# Designing a minibinder against SH3 domain-binding glutamic acid-rich-like protein 3

Target sequence: MGIKLYYTTVTASRETLLFLQVKAQQAEMMRVLDSKSIQYELIDISVGGEVRDEMRKKAGNPTAVPPQIFNEDQYCGNYEMFSNAVEEDKLEQFLKLA

Starting binder: EKSSKRARKLLRAFKKVKRLLKSDKEFQRDFIELYESGKIREIAKFVYNFAFGGDIDDIDLDELEKGEKIAEALIKAVKARRKAQQ

Predicted starting complex, target first:
Amino acid sequence: MGIKLYYTTVTASRETLLFLQVKAQQAEMMRVLDSKSIQYELIDISVGGEVRDEMRKKAGNPTAVPPQIFNEDQYCGNYEMFSNAVEEDKLEQFLKLA
Amino acid sequence: EKSSKRARKLLRAFKKVKRLLKSDKEFQRDFIELYESGKIREIAKFVYNFAFGGDIDDIDLDELEKGEKIAEALIKAVKARRKAQQ
């Protein structure tokens, strides 16, 4: 059983608001997981379209963008949902670890 | 009060972005580059969406102005830090 964070390393300073938002969201999710000593695997969707398509299929959203977080193959949520769970002190329940 | 809940979310987003600007040099570079390009409104939209998660097209003018003030505060903090390190 393991937490999987789908993210992207391909972001450019000439891109618009979306890439700045993705960078911030990914960084914050990693910081929180590290700070709570929650182990996770990083899955980079920029390495191929197959990985991106898998993320979208498992999330049930054909236009999903990173970051997206799963427990094994079970979808937990996006950054907004993750952030709300942290604020409510329910992150372990959100990640299906309790 | 509904406005106090939104203010708390904006403050939390501000603190998260400020932390990133201190710890991630690539993020800092991209953030400053947008500001120096005159794209303060794009930075404001970023802060707003980071705080609330809403669609960028749904931001009204009053919310955008609040985001711009937050963006300017972040830039001032970065510039003051760089000057203090001379």
């Amino acid at each position: 059983m393991g937490i999987k964070l789908y993210y992207t390393t391909v972001t450019a300073s000439r891109e618009t608001l979306l890439f700045l938002q993705v960078k911030a969201q990914q960084a914050e999710m990693m910081r929180v997981l590290d700070s709570k000593s929650i182990q996770y695997e990083l899955i980079d969707i920029s390495v191929g379209g197959e990985v991106r398509d898998e993320m979208r299929k498992k999330a049930g959203n054909p236009t999903a963008v990173p970051p997206q977080i799963f427990n094994e193959d079970q979808y937990c949520g996006n950054y907004e949902m993750f952030s709300n769970a942290v604020e409510e002190d329910k992150l372990e329940q959100f990640l299906k670890l309790a | 009060e509904k406005s106090s809940k939104r203010a708390r979310k904006l403050l939390r987003a501000f603190k998260k972005v400020k932390r990133l600007l201190k710890s991630d040099k690539e993020f800092q570079r991209d953030f400053i580059e947008l500001y120096e390009s005159g794209k303060i409104r794009e930075i404001a939209k970023f802060v707003y969406n980071f705080a609330f998660g809403g669609d960028i097209d749904d931001i009204d003018l009053d919310e955008l102005e609040k985001g711009e003030k937050i963006a300017e505060a972040l830039i001032k903090a970065v510039k003051a830090r760089r000057k203090a390190q001379q």

All structures and outcomes here are computational predictions, not experimental measurements.

## Round 1: K9Y+F27W+F50W+I56M

The starting binder is the first template, the design each variant must beat. The model cannot place it reliably on the target, so K9, F27, F50 and I56 have no known partners. Against the template, this variant likely loses on binding and is dropped. The added aromatic bulk still yields no dependable complex, so contacts cannot explain the loss.

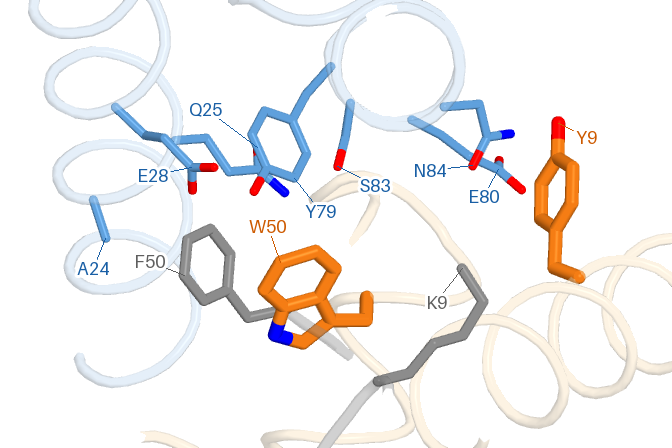
Binder F50W and K9Y near target A24, Q25, E28, Y79 and S83, with old side chains gray, new ones orange and target residues blue. These views use one predicted model apiece and draw its polar contacts as dashes; the discussion ignores those that don't recur across predictions.

## Round 2: K9E+R12K+E33R+F52L

Binder K9 and R12 (helix 1), E33 (helix 2) and F52 (a loop) likewise have no established contacts. If these mutations are made, binding is likely to be poorer, so the template stays. The placement remains uncertain and the cause unclear.

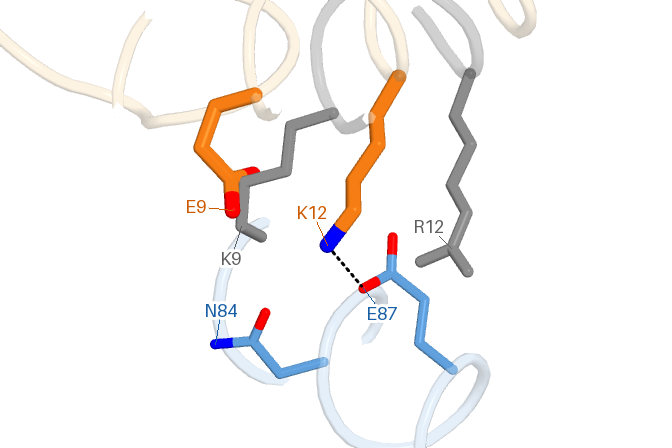
Binder R12K and K9E near target N84 and E87.

## Round 3: K16T+G53P

Neither binder K16, in helix 1, nor G53, in the loop after helix 3, has a defined partner. When the pair is introduced, the predicted complex is far tighter, and it becomes the template.

The binder now settles into a definite position. Its T16 hydrogen-bonds to target E28, and its P53 rests against target Y79 and E80. Threonine may fit where lysine was too long, and proline may stiffen the loop, but their contributions cannot be separated.

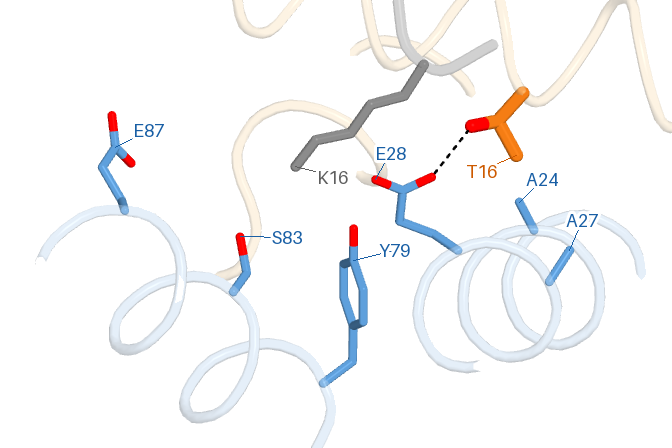
Binder K16T with target A24, A27 and E28 among the residues drawn.

## Round 4: R12K+T16Y+L34F

Binder R12 lies near the like charge of target R31, binder T16 bonds to target E28, and binder L34 leans on target T16 and L17. The prediction is a much worse binder, which is discarded. It loses its defined placement, perhaps because two new rings crowd sites that held smaller side chains.

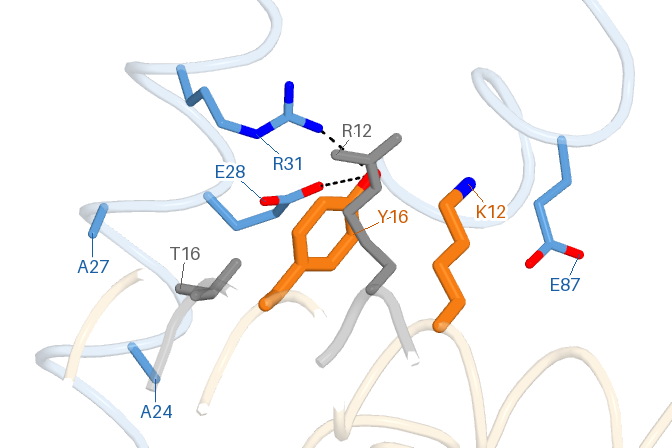
Binder T16Y and R12K near target A27, E28, R31 and E87.

## Round 5: L20R+D24N+E42Q

Binder L20 sits against target A24 and A27, binder D24 forms a salt bridge with target K23, and binder E42 touches target L17. Against the template, the variant likely loses heavily on binding and is dropped. No reliable complex emerges. Putting a charge on an alanine patch while removing a salt bridge is a plausible cause.

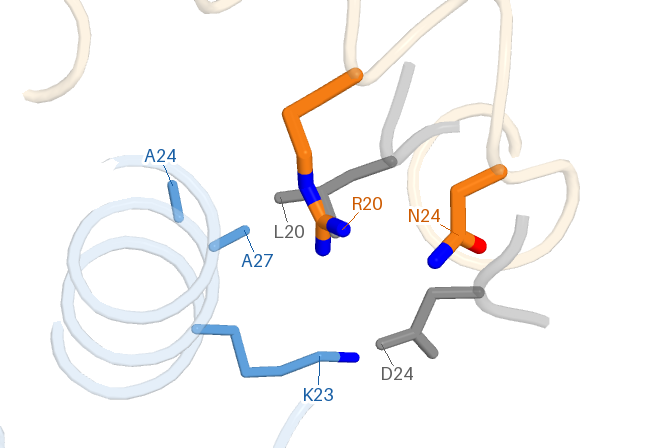
Binder L20R and D24N near target K23, A24 and A27.

## Round 6: K9W+R19D+F27D+P53H

Binder K9 and R19 form salt bridges with target E87 and E28, respectively. Binder F27 covers target L20 and K23, and binder P53 meets target Y79 and E80. If all four are replaced, binding is likely to be far poorer, so the template stays. The model can no longer position the binder, possibly because two charge pairs and a hydrophobic contact disappear together.

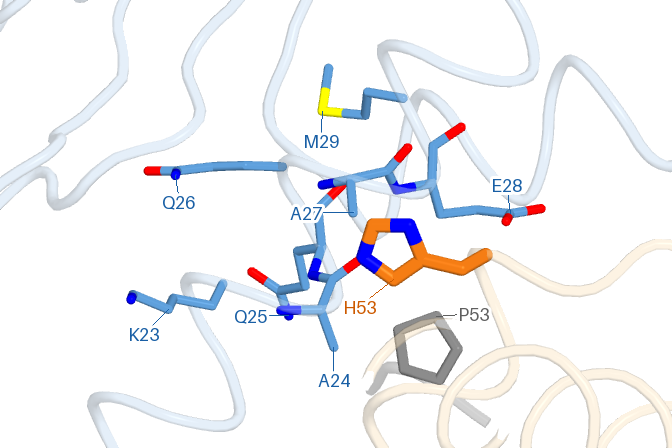
Binder P53H, with the variant laid onto the earlier design's pose, near target K23 through M29.

## Round 7: K9R+D30A

Binder K9 pairs with target E87, and binder D30 lies against target T16. When these mutations are introduced, the modelled complex is tighter, and the variant becomes the template.

Binder R9 keeps the salt bridge and adds a hydrogen bond to target S83, while binder A30 touches target F19. Binder R12 gains a bridge to target E87 as binder K5 loses one. Arginine's extra hydrogen-bond donors and the removal of an acid beside an aromatic ring could both help.

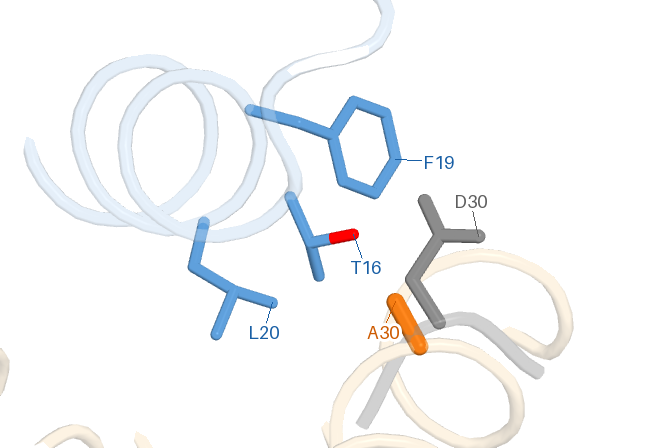
Binder D30A near target T16, F19 and L20.

## Round 8: L34Y+F50L

Binder L34 contacts target T16 and L17, while binder F50, in helix 3, spans target A24, Q25, E28 and Y79. The model predicts a worse binder, and neither mutation is kept.

Binder Y34 retains the same partners. Binder L50 gives up target E28 but makes a backbone hydrogen bond with target Y79. Binder F46 gains contact with target L17 as binder E42 loses it. These exchanges do not clearly explain the decline.

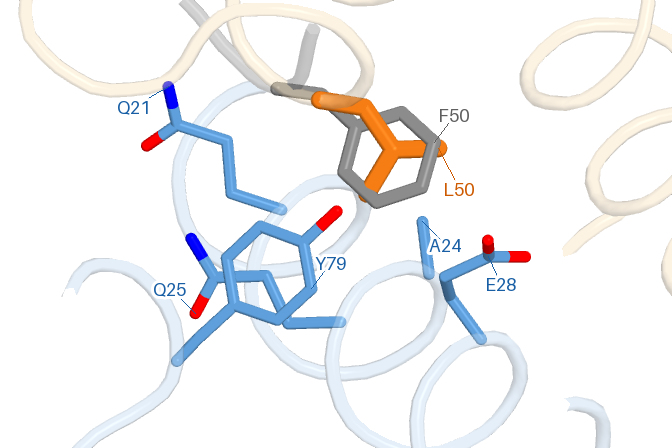
Binder F50L near target Q21, A24, Q25, E28 and Y79.

## Round 9: K2L+R82H

Binder K2 and R82, near opposite ends of the chain, make no lasting target contact. Against the template, the pair likely ties on binding and is not adopted. Neither replacement engages the target, which probably explains the tie.

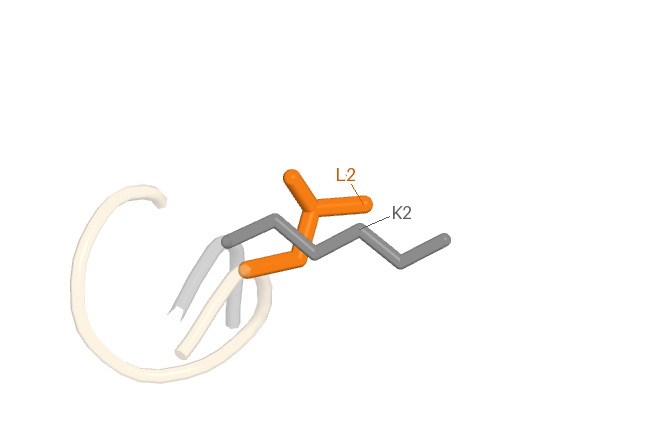
Binder K2L, with no target residue close enough to draw.

## Round 10: E26R+F31N+L34Q+P53E

In helix 2, binder E26 grazes target F19, binder F31 grazes target L20, and binder L34 meets target T16 and L17. Binder P53 adjoins target Y79 and E80. If these mutations are made, binding is likely to be much poorer, so the template stays.

The placement becomes unreliable. Two hydrophobic side chains turn polar and an acid replaces the proline beside target E80, any of which could contribute.

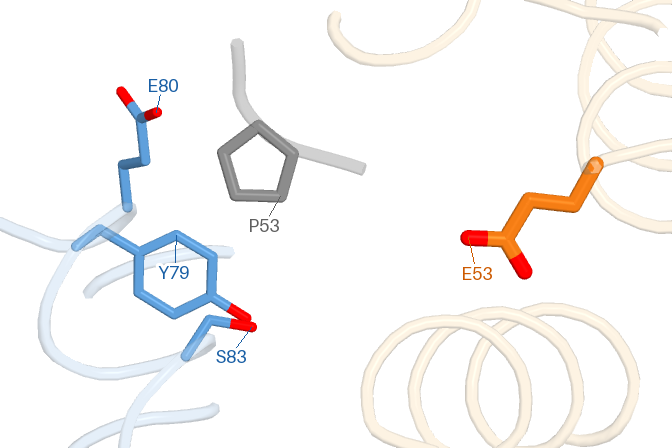
Binder P53E, with the variant laid onto the earlier design's pose, near target Y79, E80 and S83.

## Round 11: V17L+L34M+F50L

Binder V17 has no steady partner, binder L34 touches target T16 and L17, and binder F50 covers target A24, Q25, E28 and Y79. When the three mutations are introduced, the predicted complex is tighter, and all are carried forward.

Binder L17 just reaches target A24, binder M34 keeps the leucine's partners, and binder L50 again bonds to target Y79 through the backbone. Binder R12 and R19 lose their like-charge encounters with target R31. Since F50L also appeared in the losing variant of round 8, the difference lies with its companions. Flexible methionine may fit better than tyrosine, or V17L may help seat helix 1.

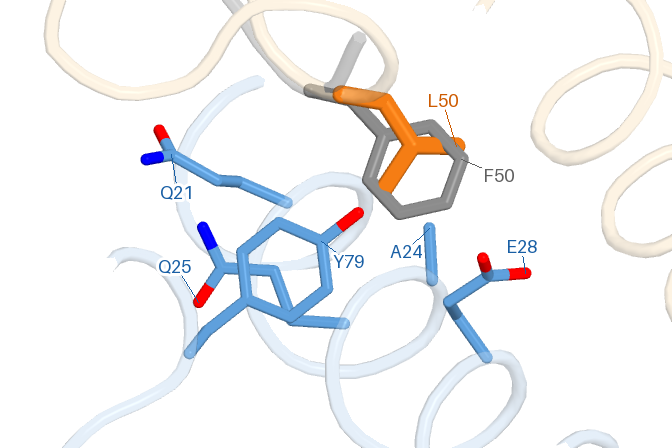
Binder F50L beside target Q21, A24, Q25, E28 and Y79.

## Round 12: K69R+A73E

Binder K69 and A73, in helix 4, have no persistent target contacts. The prediction is no real change in binding, and the template stays. The new residues also make none, suggesting that these positions lie outside the interface.

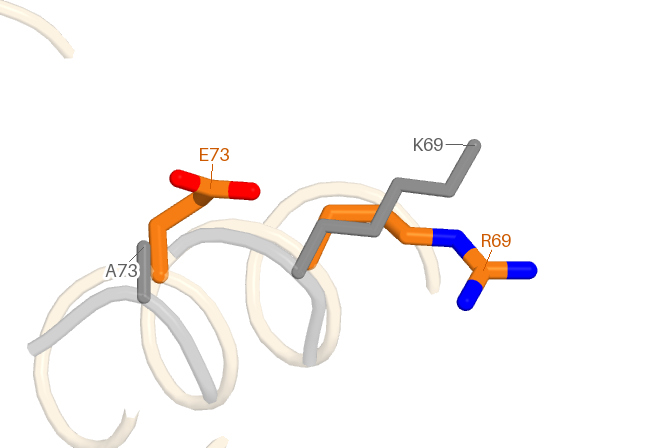
Binder K69R and A73E, with no target residue within drawing range.

## Round 13: R9Q+R12H+T16W+F31V

Binder R9 hydrogen-bonds to target S83 and N84, and binder R12 bridges target E28 and E87. Binder T16 bonds to target E28 and R31, while binder F31 brushes target L20. Against the template, the variant likely loses badly on binding and is discarded.

No trustworthy complex remains. Losing both arginines probably dismantles the polar network, and tryptophan, like tyrosine earlier, may be too large for position 16.

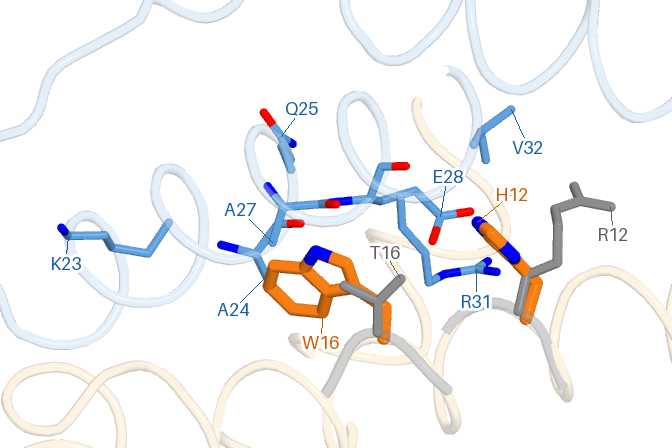
Binder T16W and R12H, with the variant laid onto the earlier design's pose, near target A24, A27, E28 and R31.

## Round 14: R19W+P53S

Binder R19 lies along target R31, and binder P53 against target Y79 and E80. If both are replaced, binding is likely to be poorer, so the template stays.

Binder W19 only skims target A27, and binder S53 keeps target E80 but loses Y79. New hydrogen bonds from binder R12 to target S83 apparently do not make up for the thinner packing.

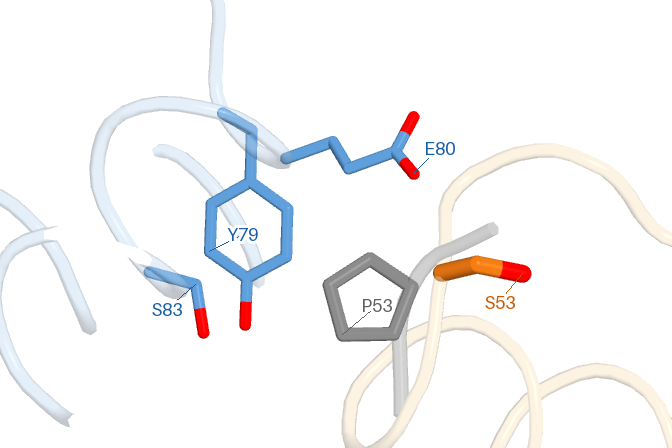
Binder P53S near target Y79, E80 and S83.

## Round 15: E42Y+A51V

In helix 3, binder E42 rests on target L17, and binder A51 lightly touches target S83. When the pair is introduced, the modelled complex is far weaker, and it is dropped.

Both replacements make only marginal contact. Binder R8 loses its salt bridge to target E87, although binder R9 gains one, and binder R12 approaches target R31 again. The added bulk may shift the binder, but the contacts only partly explain so large a loss.

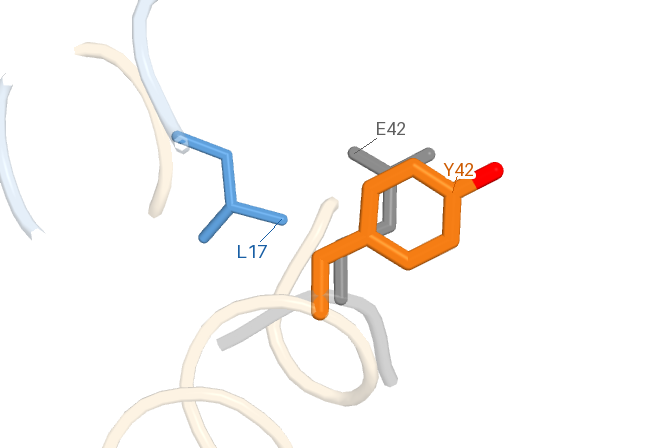
Binder E42Y beside target L17.

## Round 16: M34W+A51S+P53L

Binder M34 meets target T16 and L17, binder A51 grazes target S83, and binder P53 touches target Y79 and E80. The model predicts a much worse binder, which is not kept. Its position becomes uncertain. Every variant with an aromatic at binder position 34 has lost, suggesting limited room, though removing the proline could matter as much.

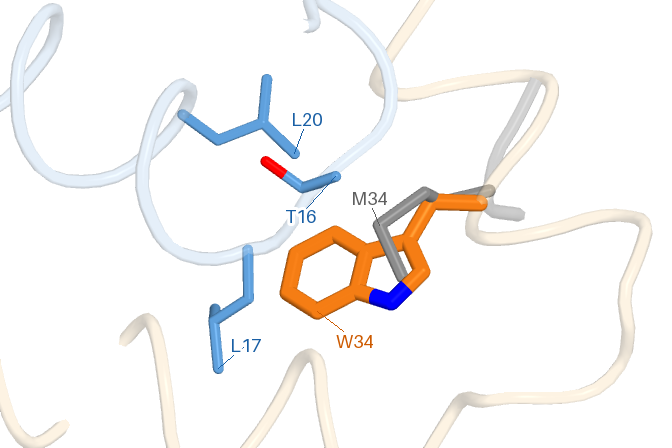
Binder M34W near target T16, L17 and L20.

## Round 17: K5Y+L50F+P53K+G54V

Binder K5 touches target E87, and binder L50 contacts target A24, Q25 and Y79. Binder P53 meets target Y79 and E80, with binder G54 brushing the latter. Against the template, the variant likely loses by a wide margin on binding and is dropped.

Binder Y5 still touches target E87, and binder K53 gains bonds to target N84 and E87. However, binder F50 lacks the backbone bond to target Y79, binder V54 makes no lasting contact, and binder R12 loses target E28 and V86. The lysine's new bonds may come at the expense of helix 1's network.

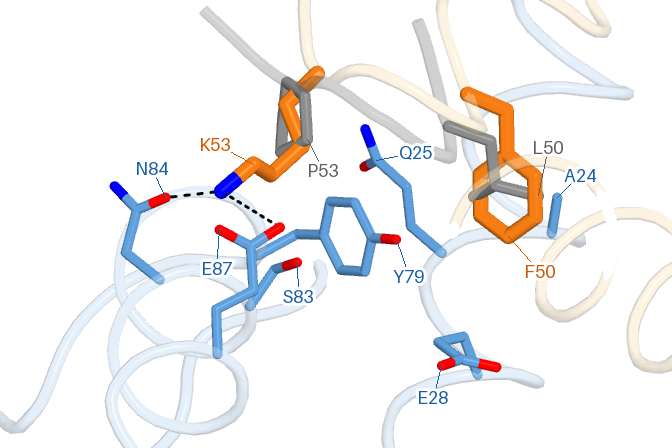
Binder L50F and P53K near target A24, Q25, E28, Y79, N84 and E87.

## Round 18: R9Y+K15E

Binder R9 bonds to target S83 and N84 and lies against E87, while binder K15 touches target R31. If these mutations are made, binding is likely to be far poorer, so the template stays.

Binder Y9 keeps only the contact with target E87, and binder E15 forms no salt bridge with target R31. Binder R12 loses both of its bridges, suggesting that it depends on its neighbours for positioning.

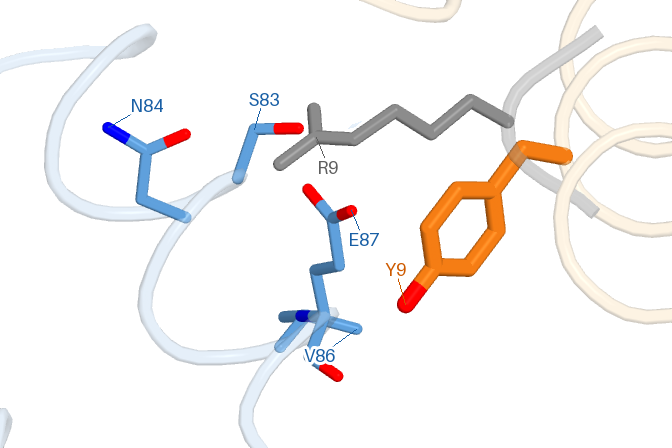
Binder R9Y near target S83, N84, V86 and E87.

## Round 19: E1H+I43L+E65K+A77I

Binder E1 at the N-terminus, I43 in helix 3, and E65 and A77 in helix 4 all lack steady target contacts. When these mutations are introduced, the predicted complex is tighter, and the variant becomes the template.

Only binder L43 reaches the target, lightly touching its L20. That hardly explains the gain, so indirect effects on the binder's fold or charge may contribute.

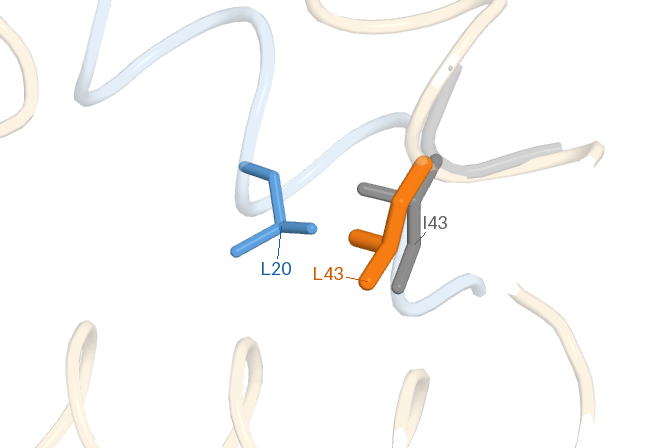
Binder I43L beside target L20.

## What the predictions favor

The round 19 design is the best overall, with a confidently modelled interface and far better predicted binding than the start.

Final binder: HKSSKRARRLLRAFKTLKRLLKSDKEFQRAFIEMYESGKIRELAKFVYNLAFPGDIDDIDLDELKKGEKIAEALIKIVKARRKAQQ

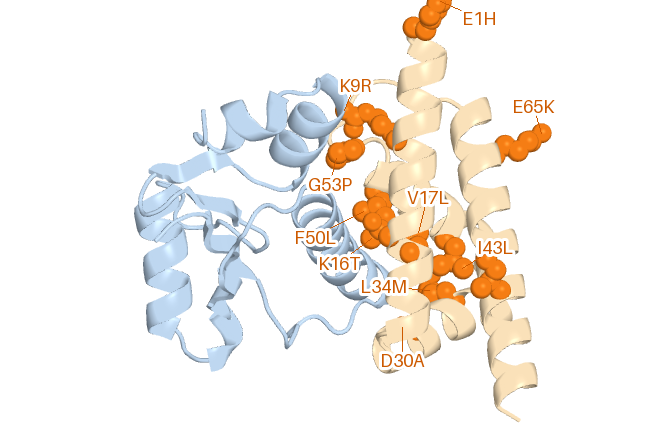
The final complex, with the target pale blue, the binder pale orange and side chains that differ from the start as orange spheres.

The predictions favor a basic face on binder helix 1. R8 and R12 pair with target E87, R12 also with target E28, and R19 with target D34, while R9 hydrogen-bonds to target S83 and N84. Binder position 16 suits a small polar side chain, with threonine bonding to target E28 and R31.

Beside this network, the models favor hydrophobic packing. Binder L20, F27, F46 and L50 cover the target helix from L20 to A27, and binder D24 adds a salt bridge to target K23. Small A30 meets target F19, and flexible M34 meets target T16 and L17. Binder L50 and P53 together hold target Y79.

The changes to avoid are aromatics at binder positions 9, 16 and 34, charges at 20 and 27, loss of the helix 1 arginines, added bulk at 42 and 51, and replacement of P53. Each was tried only alongside other mutations, so these warnings are inferences from combinations with weaker predicted binding.